# Side-chain swaps in a minibinder against an AbiEi domain protein

The target is an AbiEi antitoxin C-terminal domain-containing protein from Actinomycetes.

Target sequence: MENSRLEQRLAGLSATFTTAQARQALLSPRDLASLVSAGEIDELSRGVYRRADAPETAYADLLAVCTRAPRAVVCGESALALHELIDDIPSAVHIAVPRGSRRPTISYPPNVVAQYAAKTFSLGIEQFEAAPGETIPMYSPARSVVDAMRHRSRIGETLALSALGRYLRRNGRDGVSELQDIARELGALSVVRPAVEAVLA

Starting minibinder, 79 residues: GPPSMTVTKRDDGSFLIEGENADGERLAATVPAASAALPAAERRAISEEAMERTIREEFVPAGIEVPDSVPDQIEDALR

Predicted complex (target, then binder):
Amino acid sequence: MENSRLEQRLAGLSATFTTAQARQALLSPRDLASLVSAGEIDELSRGVYRRADAPETAYADLLAVCTRAPRAVVCGESALALHELIDDIPSAVHIAVPRGSRRPTISYPPNVVAQYAAKTFSLGIEQFEAAPGETIPMYSPARSVVDAMRHRSRIGETLALSALGRYLRRNGRDGVSELQDIARELGALSVVRPAVEAVLA
Amino acid sequence: GPPSMTVTKRDDGSFLIEGENADGERLAATVPAASAALPAAERRAISEEAMERTIREEFVPAGIEVPDSVPDQIEDALR
Repeated sequence: MENSRLEQRLAGLSATFTTAQARQALLSPRDLASLVSAGEIDELSRGVYRRADAPETAYADLLAVCTRAPRAVVCGESALALHELIDDIPSAVHIAVPRGSRRPTISYPPNVVAQYAAKTFSLGIEQFEAAPGETIPMYSPARSVVDAMRHRSRIGETLALSALGRYLRRNGRDGVSELQDIARELGALSVVRPAVEAVLA
Repeated sequence: GPPSMTVTKRDDGSFLIEGENADGERLAATVPAASAALPAAERRAISEEAMERTIREEFVPAGIEVPDSVPDQIEDALR
């Protein structure tokens, strides 16, 4: 039975996978089309699939983007929202790539790609579990707040200061030290230090 | 010199908005194609609103100037 062969090959893949990974597992484009038609996998984005029997997740859009662009890091409003540092739910997935690298081409979901300095790109990257056993890279709460402060004139000073205040309330003294260390590395201490002092006064 | 913002339609039907602010910081946003199941007039309206919303919510706050040519660029992309 051809379905048994396809299921054996599908079982060797992670729950979310690309066309390239499927091909390495000997699943052709025709096989993928058959599996989609049969309801065995869903296409999350062009060339990105997830098994229909995989655990339900609120983060399918993040999985689609990060699986398509494995070197991108979730940033900005998406990272702030995931860390619960802001209440707004962004209407697009926000990711960063290093300046000078090829920008990923992702036709859907809606996405915004920022280019961050290559020298400090890795600073504060964590892994976020978007589904059981599936992680994606995301900037830490401290890095996300420093980035919000660096870009406060553009993303909104009220939003940035609100995120900073919530971060400090949640993380206390240890959080201040971490925030200032990251700000120093990003050349943003002159912006971040006075804001921290004002919030804590 | 090159405009601070461009709007183009990709081969896959999605729309790409790219911009750069005065500090040289770059942003690129992708607006997906509207559902092919919808009538053409509705697809156009949804895509136009989504591009305009993306510019208003992502690019303007990022300090990226919106050139006077952007309405024509959107029109061309929707054609």

The site centers on a target strand running from Asn111 to Gln115. It also includes the preceding loop, which carries Arg103 and Ser107, and a patch around His151, Ser153 and Arg154. In the starting design, the binder's third strand pairs with the target strand through backbone hydrogen bonds, from binder Ala28 and Thr30 to target Val113 and Asn111. The binder's helix reaches target His94 and Arg154.

All structures and binding effects described here are computed, not measured. Each variant is compared with the parent sequence, meaning the best design so far.

1. The interaction between the target and the D12E/R26E variant is predicted to benefit. Binder Arg26, on the third strand, only grazes the target, whereas Glu26 forms a salt bridge with target Arg103 and a backbone hydrogen bond with Gln115. In a binder loop, the longer Glu12 reaches target Ser107. Removing a positive charge near an arginine-rich loop plausibly helps, though the two swaps cannot be credited separately. Both are carried forward.

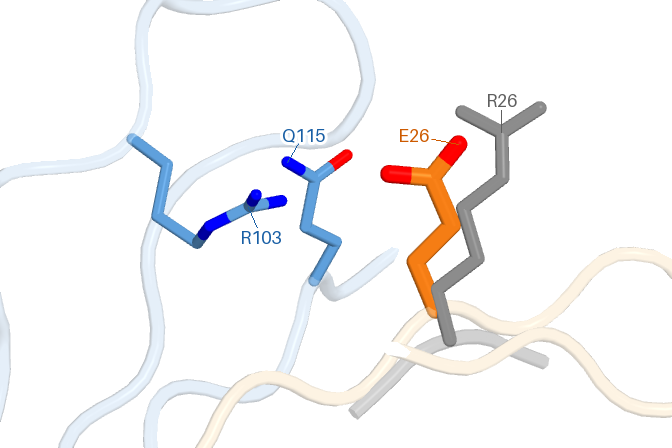
R26E beside target Arg103 and Gln115, with the old side chain gray, the new one orange and target residues blue. Dashes in these pictures mark polar contacts in a single prediction; only those that persist from model to model count as bonds in the text.

2. With R10K/A29S, predicted binding gets far worse. In the parent sequence, first-strand Arg10 rests against target Thr105, and third-strand Ala29 skims Asn111 and Val112. The variant cannot be placed reliably on the target, so there are no new contacts to explain the loss. Neither swap is kept.

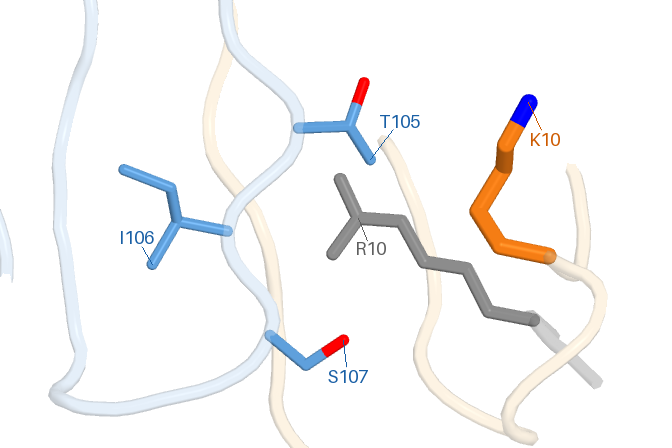
R10K beside target Thr105, Ile106 and Ser107.

3. For G1M, the computed result is tighter binding. Neither glycine nor methionine at the binder's N-terminus makes a lasting contact with the target, so the interface does not explain the gain. Met1 joins the parent sequence.

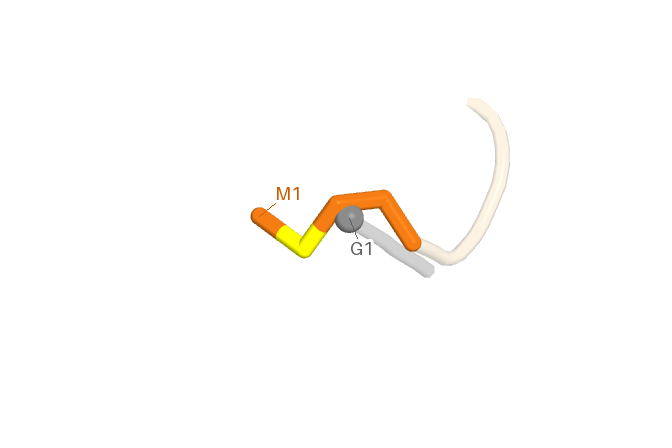
G1M, with no target residue near enough to be drawn.

4. Should P61Q/A62M be adopted, the target is expected to be held more weakly. Binder Pro61 and Ala62, both in the helix, make backbone hydrogen bonds with target Arg154 and Ser153. In the variant these disappear, Met62 lies against target Val112, and the binder shifts. Binder Asp23 gains contacts with target His151 and Ser153, but Thr30 loses its strand-pairing bond to target Asn111. The lost backbone bonds may outweigh the gains, and the parent sequence stands.

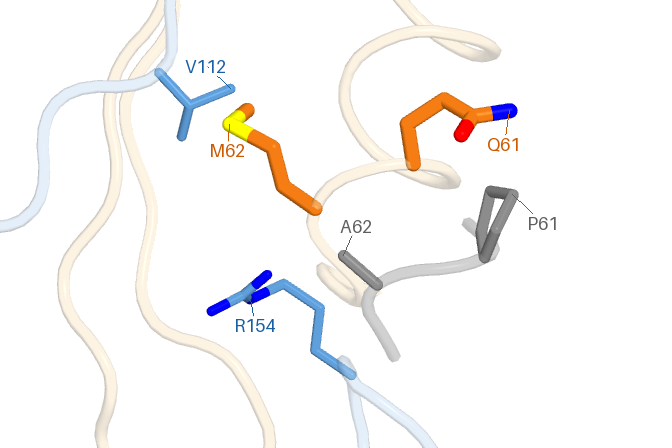
P61Q/A62M near target Val112 and Arg154, with the old binder superimposed on the new pose.

5. N21Y/A28L is predicted to bind far more loosely than the parent sequence. On the second strand, Asn21 scarcely reaches target Ser153, while Tyr21 lies against Arg154. That arginine gains a salt bridge with binder Asp23 but loses its backbone bond to binder Pro61. Leu28 keeps alanine's contacts with target Arg103 and Val113. Rearrangement around Arg154 is a possible cause, but neither swap is tested alone. Both are dropped.

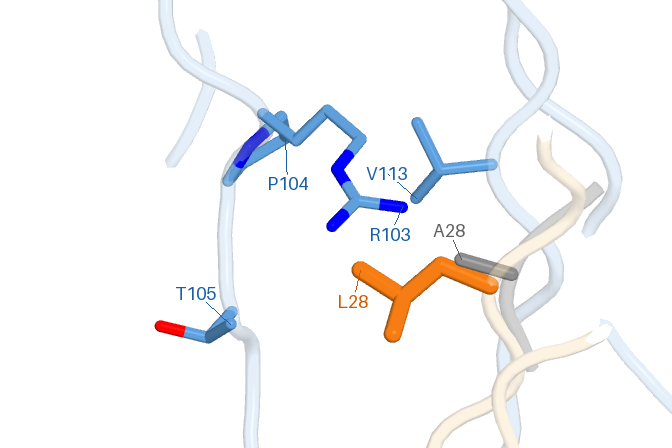
A28L among target Arg103, Pro104, Thr105 and Val113.

6. The modelled interaction between the target and the E58H/A62W variant is essentially unaffected. Replacing Glu58 in the binder's helix removes a like charge near target Glu77, but also a hydrogen bond to His94. Trp62 touches target Ala114 and Arg154, yet lacks alanine's backbone bond to Ser153. Gains and losses may cancel, and the parent sequence is retained.

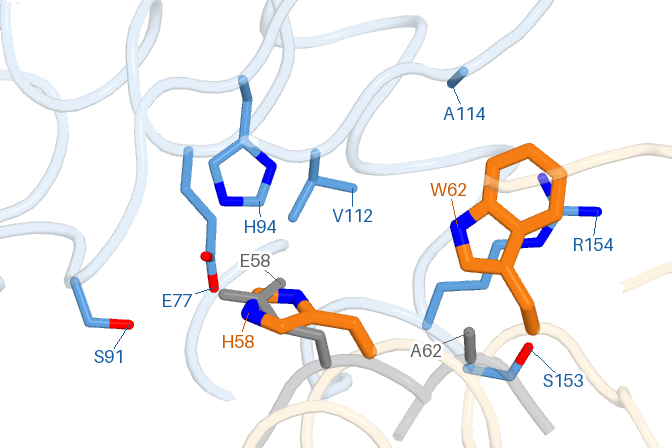
E58H/A62W with target residues including Glu77, His94, Ala114 and Arg154.

7. When it comes to S14A/A62L, predicted binding gets better. Second-strand Ala14 sits against target Ser107, as serine does, and nearby binder Asp11 gains a backbone hydrogen bond to that residue. Leu62 gives up alanine's contacts with target Ser153 and Arg154 and only brushes His151. A closer fit around Ser107 is a reasonable inference, although the gain belongs to the pair. Both swaps are carried forward.

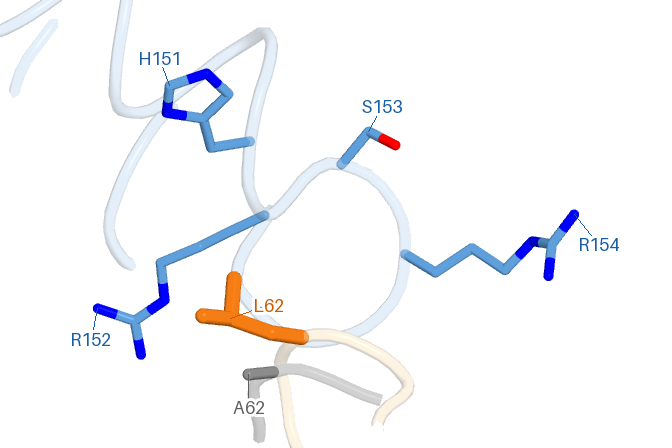
A62L beside target His151, Arg152, Ser153 and Arg154.

8. Computation gives much weaker binding for L27Q/A29L. On the parent's third strand, Leu27 covers target Val112 and Ala114, while Ala29 lies near Asn111 and Val112. The variant has no dependable bound structure. Polar glutamine may suit the nonpolar patch poorly, or leucine at position 29 may disturb the paired strands. The swaps are discarded.

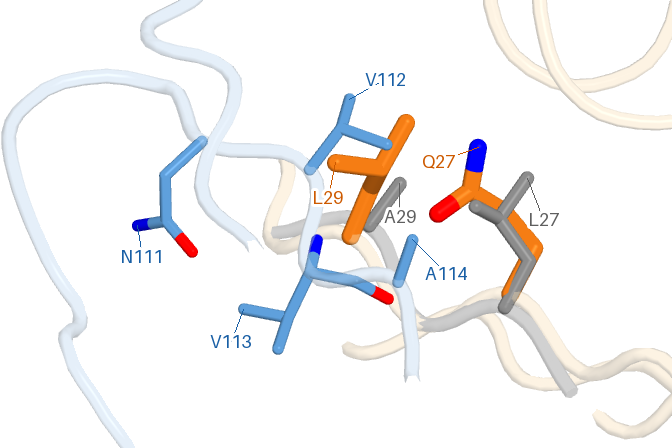
L27Q/A29L along target Asn111 to Ala114, with the variant superimposed on the earlier design's pose.

9. Should P32T be adopted, the target is predicted to be held more weakly. Pro32, in a binder loop, lies against target Tyr108 and Pro110. Threonine keeps both neighbors and adds Pro109, so lost contacts do not account for the result. Proline's ring restricts the backbone and may hold this loop in a useful shape. Pro32 stays.

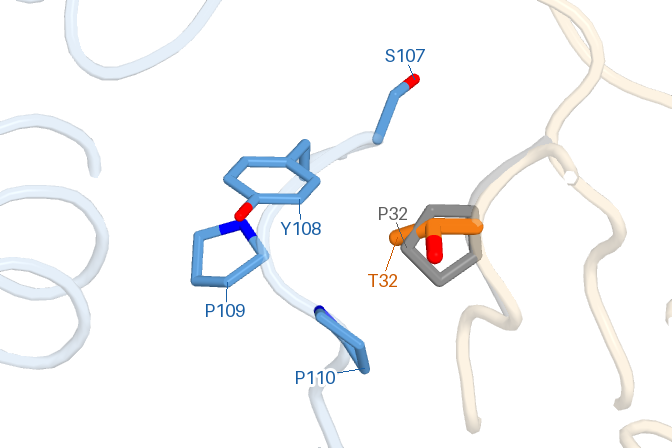
P32T beside target Ser107, Tyr108, Pro109 and Pro110.

10. E12Q/L27Y is expected to bind far more loosely than the parent sequence. Binder Glu12 by now forms a salt bridge with target Arg46, which neutral glutamine cannot reproduce. Tyrosine may also fit target Val112 and Ala114 less well than leucine does. With no trustworthy model of this complex, both explanations remain conjecture. Neither swap is kept.

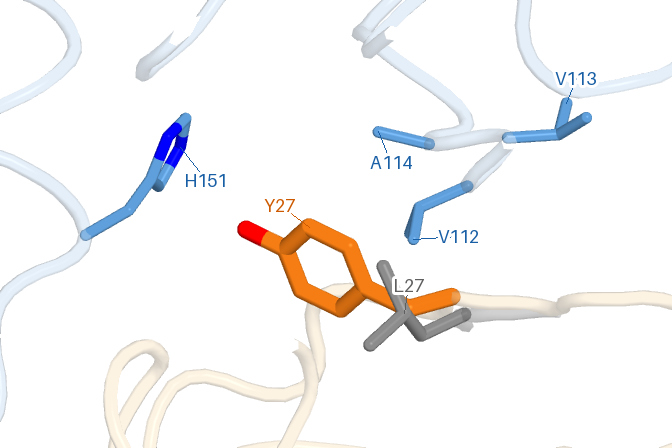
L27Y near target Val112, Val113, Ala114 and His151.

11. The predicted interaction between the target and the E26N/A29N variant suffers greatly. In the current parent, Glu26 has lost its salt bridge and, like Ala29, only skims the target strand. Such light contacts explain little, and the variant's placement is uncertain. Asparagine generally favors strands poorly, so introducing it twice might unsettle the binder's pairing strand. The parent sequence stands.

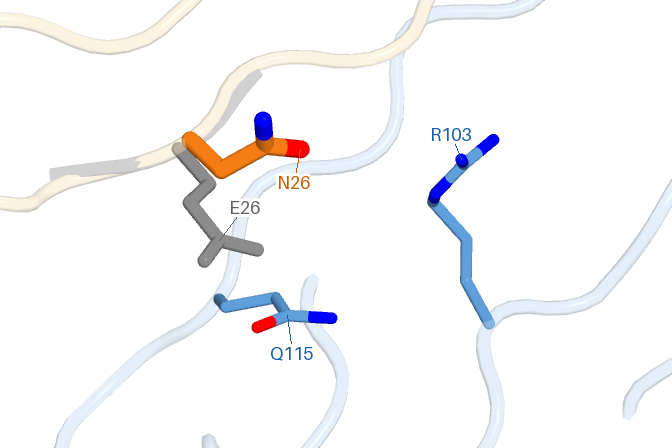
E26N near target Arg103 and Gln115, with the variant superimposed on the earlier design's pose.

12. With A14E, modelled binding gets far worse. Binder Ala14 sits directly against target Ser107, and with glutamate no reliable binding arrangement emerges. This single swap implicates position 14 itself. Since serine and alanine are both accommodated, the likely difficulty is glutamate's length, its charge, or both. Ala14 stays.

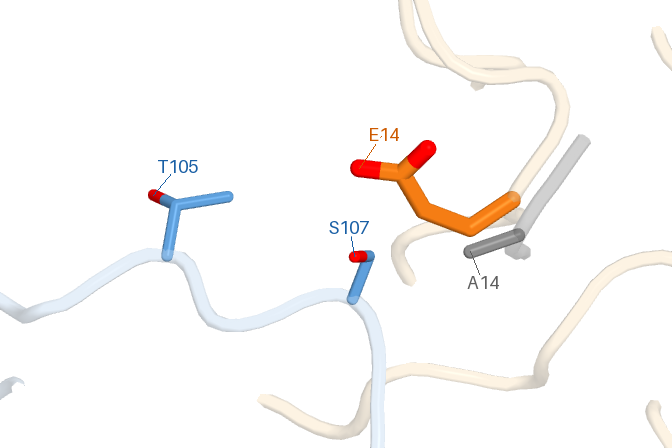
A14E beside target Thr105 and Ser107.

13. For P32Q/P61L, the computed result is much weaker binding. Binder Pro32 contacts target Tyr108 and Pro110, whereas Pro61 has no persistent partner in this parent. The variant cannot be positioned with confidence. Removing the prolines may alter the binder's backbone, consistent with P32T, but each swap's share is unknown. Both are dropped.

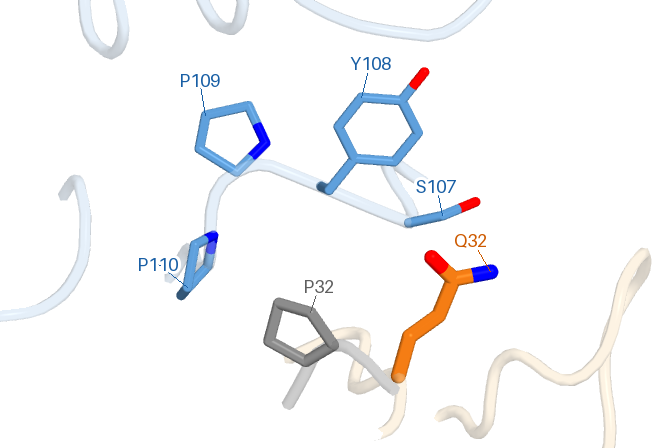
P32Q beside target Ser107, Tyr108, Pro109 and Pro110.

14. Should E26Q/A28W be adopted, the target is expected to be held more tightly. Where Glu26 makes only glancing contact, Gln26 rests against target Gln115 and hydrogen-bonds to it. Trp28 preserves alanine's backbone bond to target Val113, and its broad ring extends the packing from Arg103 to Arg102, Pro104, Val113 and Gln115. Target Arg103 loses its salt bridge with binder Glu18 but gains contact with binder Leu16. Aromatic rings pack well against arginine and proline, which may repay that loss. Both swaps are carried forward.

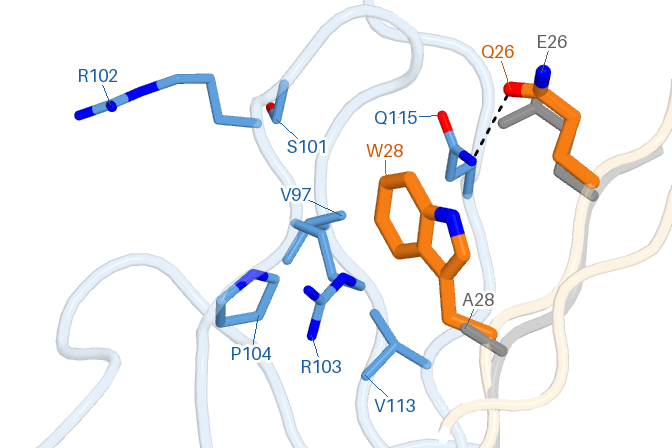
E26Q/A28W among target residues including Arg102, Arg103, Pro104, Val113 and Gln115.

15. W28S is predicted to bind more loosely than the parent sequence. Serine retains the backbone bond to target Val113 but loses all of the ring's packing. Because Gln26 is unchanged, this comparison isolates position 28 and suggests that the tryptophan side chain contributes beyond strand pairing. Trp28 stays.

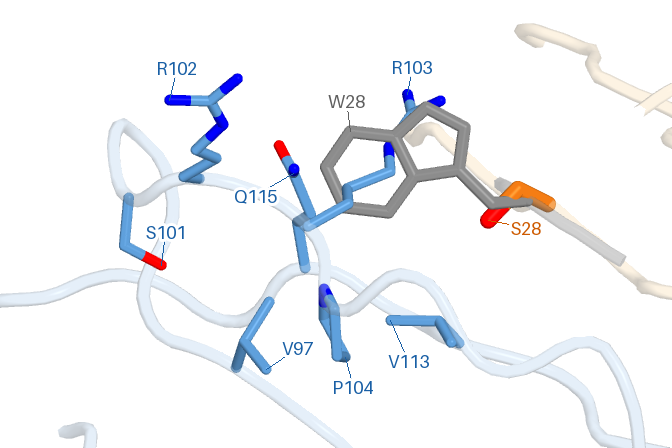
W28S among target residues including Arg102, Arg103, Pro104, Val113 and Gln115.

16. The interaction between the target and the L16E/Q26F variant is predicted to suffer greatly. Second-strand Glu16 keeps leucine's contact with target Arg103 and adds a salt bridge, and binder Glu18 regains its own bridge to that arginine. Phe26 touches target Arg99 and Gln115 but loses glutamine's hydrogen bond, while binder Pro61 loses a backbone bond to target Ser153. The new bridges may not offset these losses and the cost of placing two glutamates close together. Neither swap is kept.

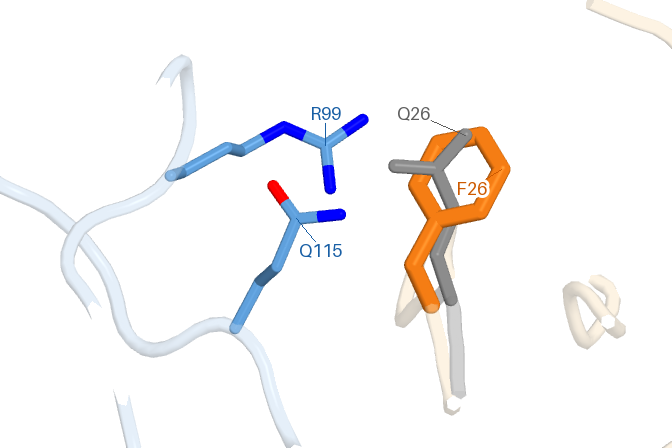
Q26F beside target Arg99 and Gln115.

The best design overall is variant 14, which carries G1M/D12E/S14A/R26Q/A28W/A62L relative to the start. It is predicted to bind far better than the starting design, and its interface is modelled with confidence.

Final sequence: MPPSMTVTKRDEGAFLIEGENADGEQLWATVPAASAALPAAERRAISEEAMERTIREEFVPLGIEVPDSVPDQIEDALR

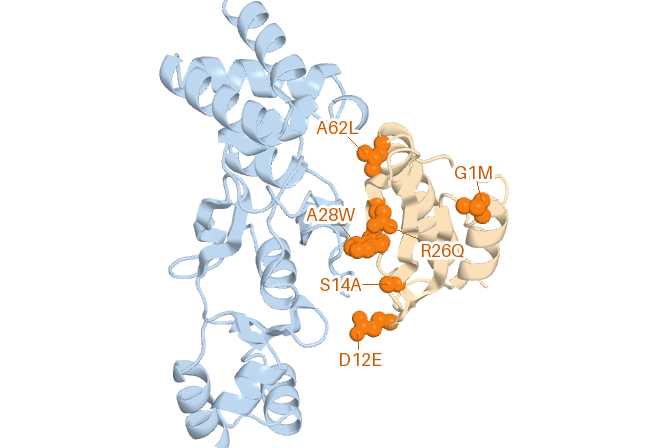
The final complex, with the target pale blue, the binder pale orange and side chains that differ from the start as orange spheres.

The predictions favor a binder whose third strand pairs with target Val113 and Asn111 through the backbone at positions 28 and 30. On that strand, they favor tryptophan at 28 against the Arg102 to Pro104 loop, leucine at 27 over Val112 and Ala114, and, alongside the tryptophan, glutamine at 26 to bond with Gln115. Around this core, the preferred design has a small residue at 14 against target Ser107, glutamate at 12 near Arg46, leucine at 16 against Arg103, and proline at 32 beside Tyr108 and Pro110. In the helix, Glu58 meets target His94, while Pro61 and Leu62 meet Arg154.

Single swaps argue against glutamate at 14, serine at 28 and threonine at 32. Paired swaps suggest, less directly, that binder Leu27, Ala29 and Pro61 are best left alone. Although the site is rich in arginine, extra salt bridges do not reliably improve predicted binding, and the models favor keeping close packing and backbone hydrogen bonds intact.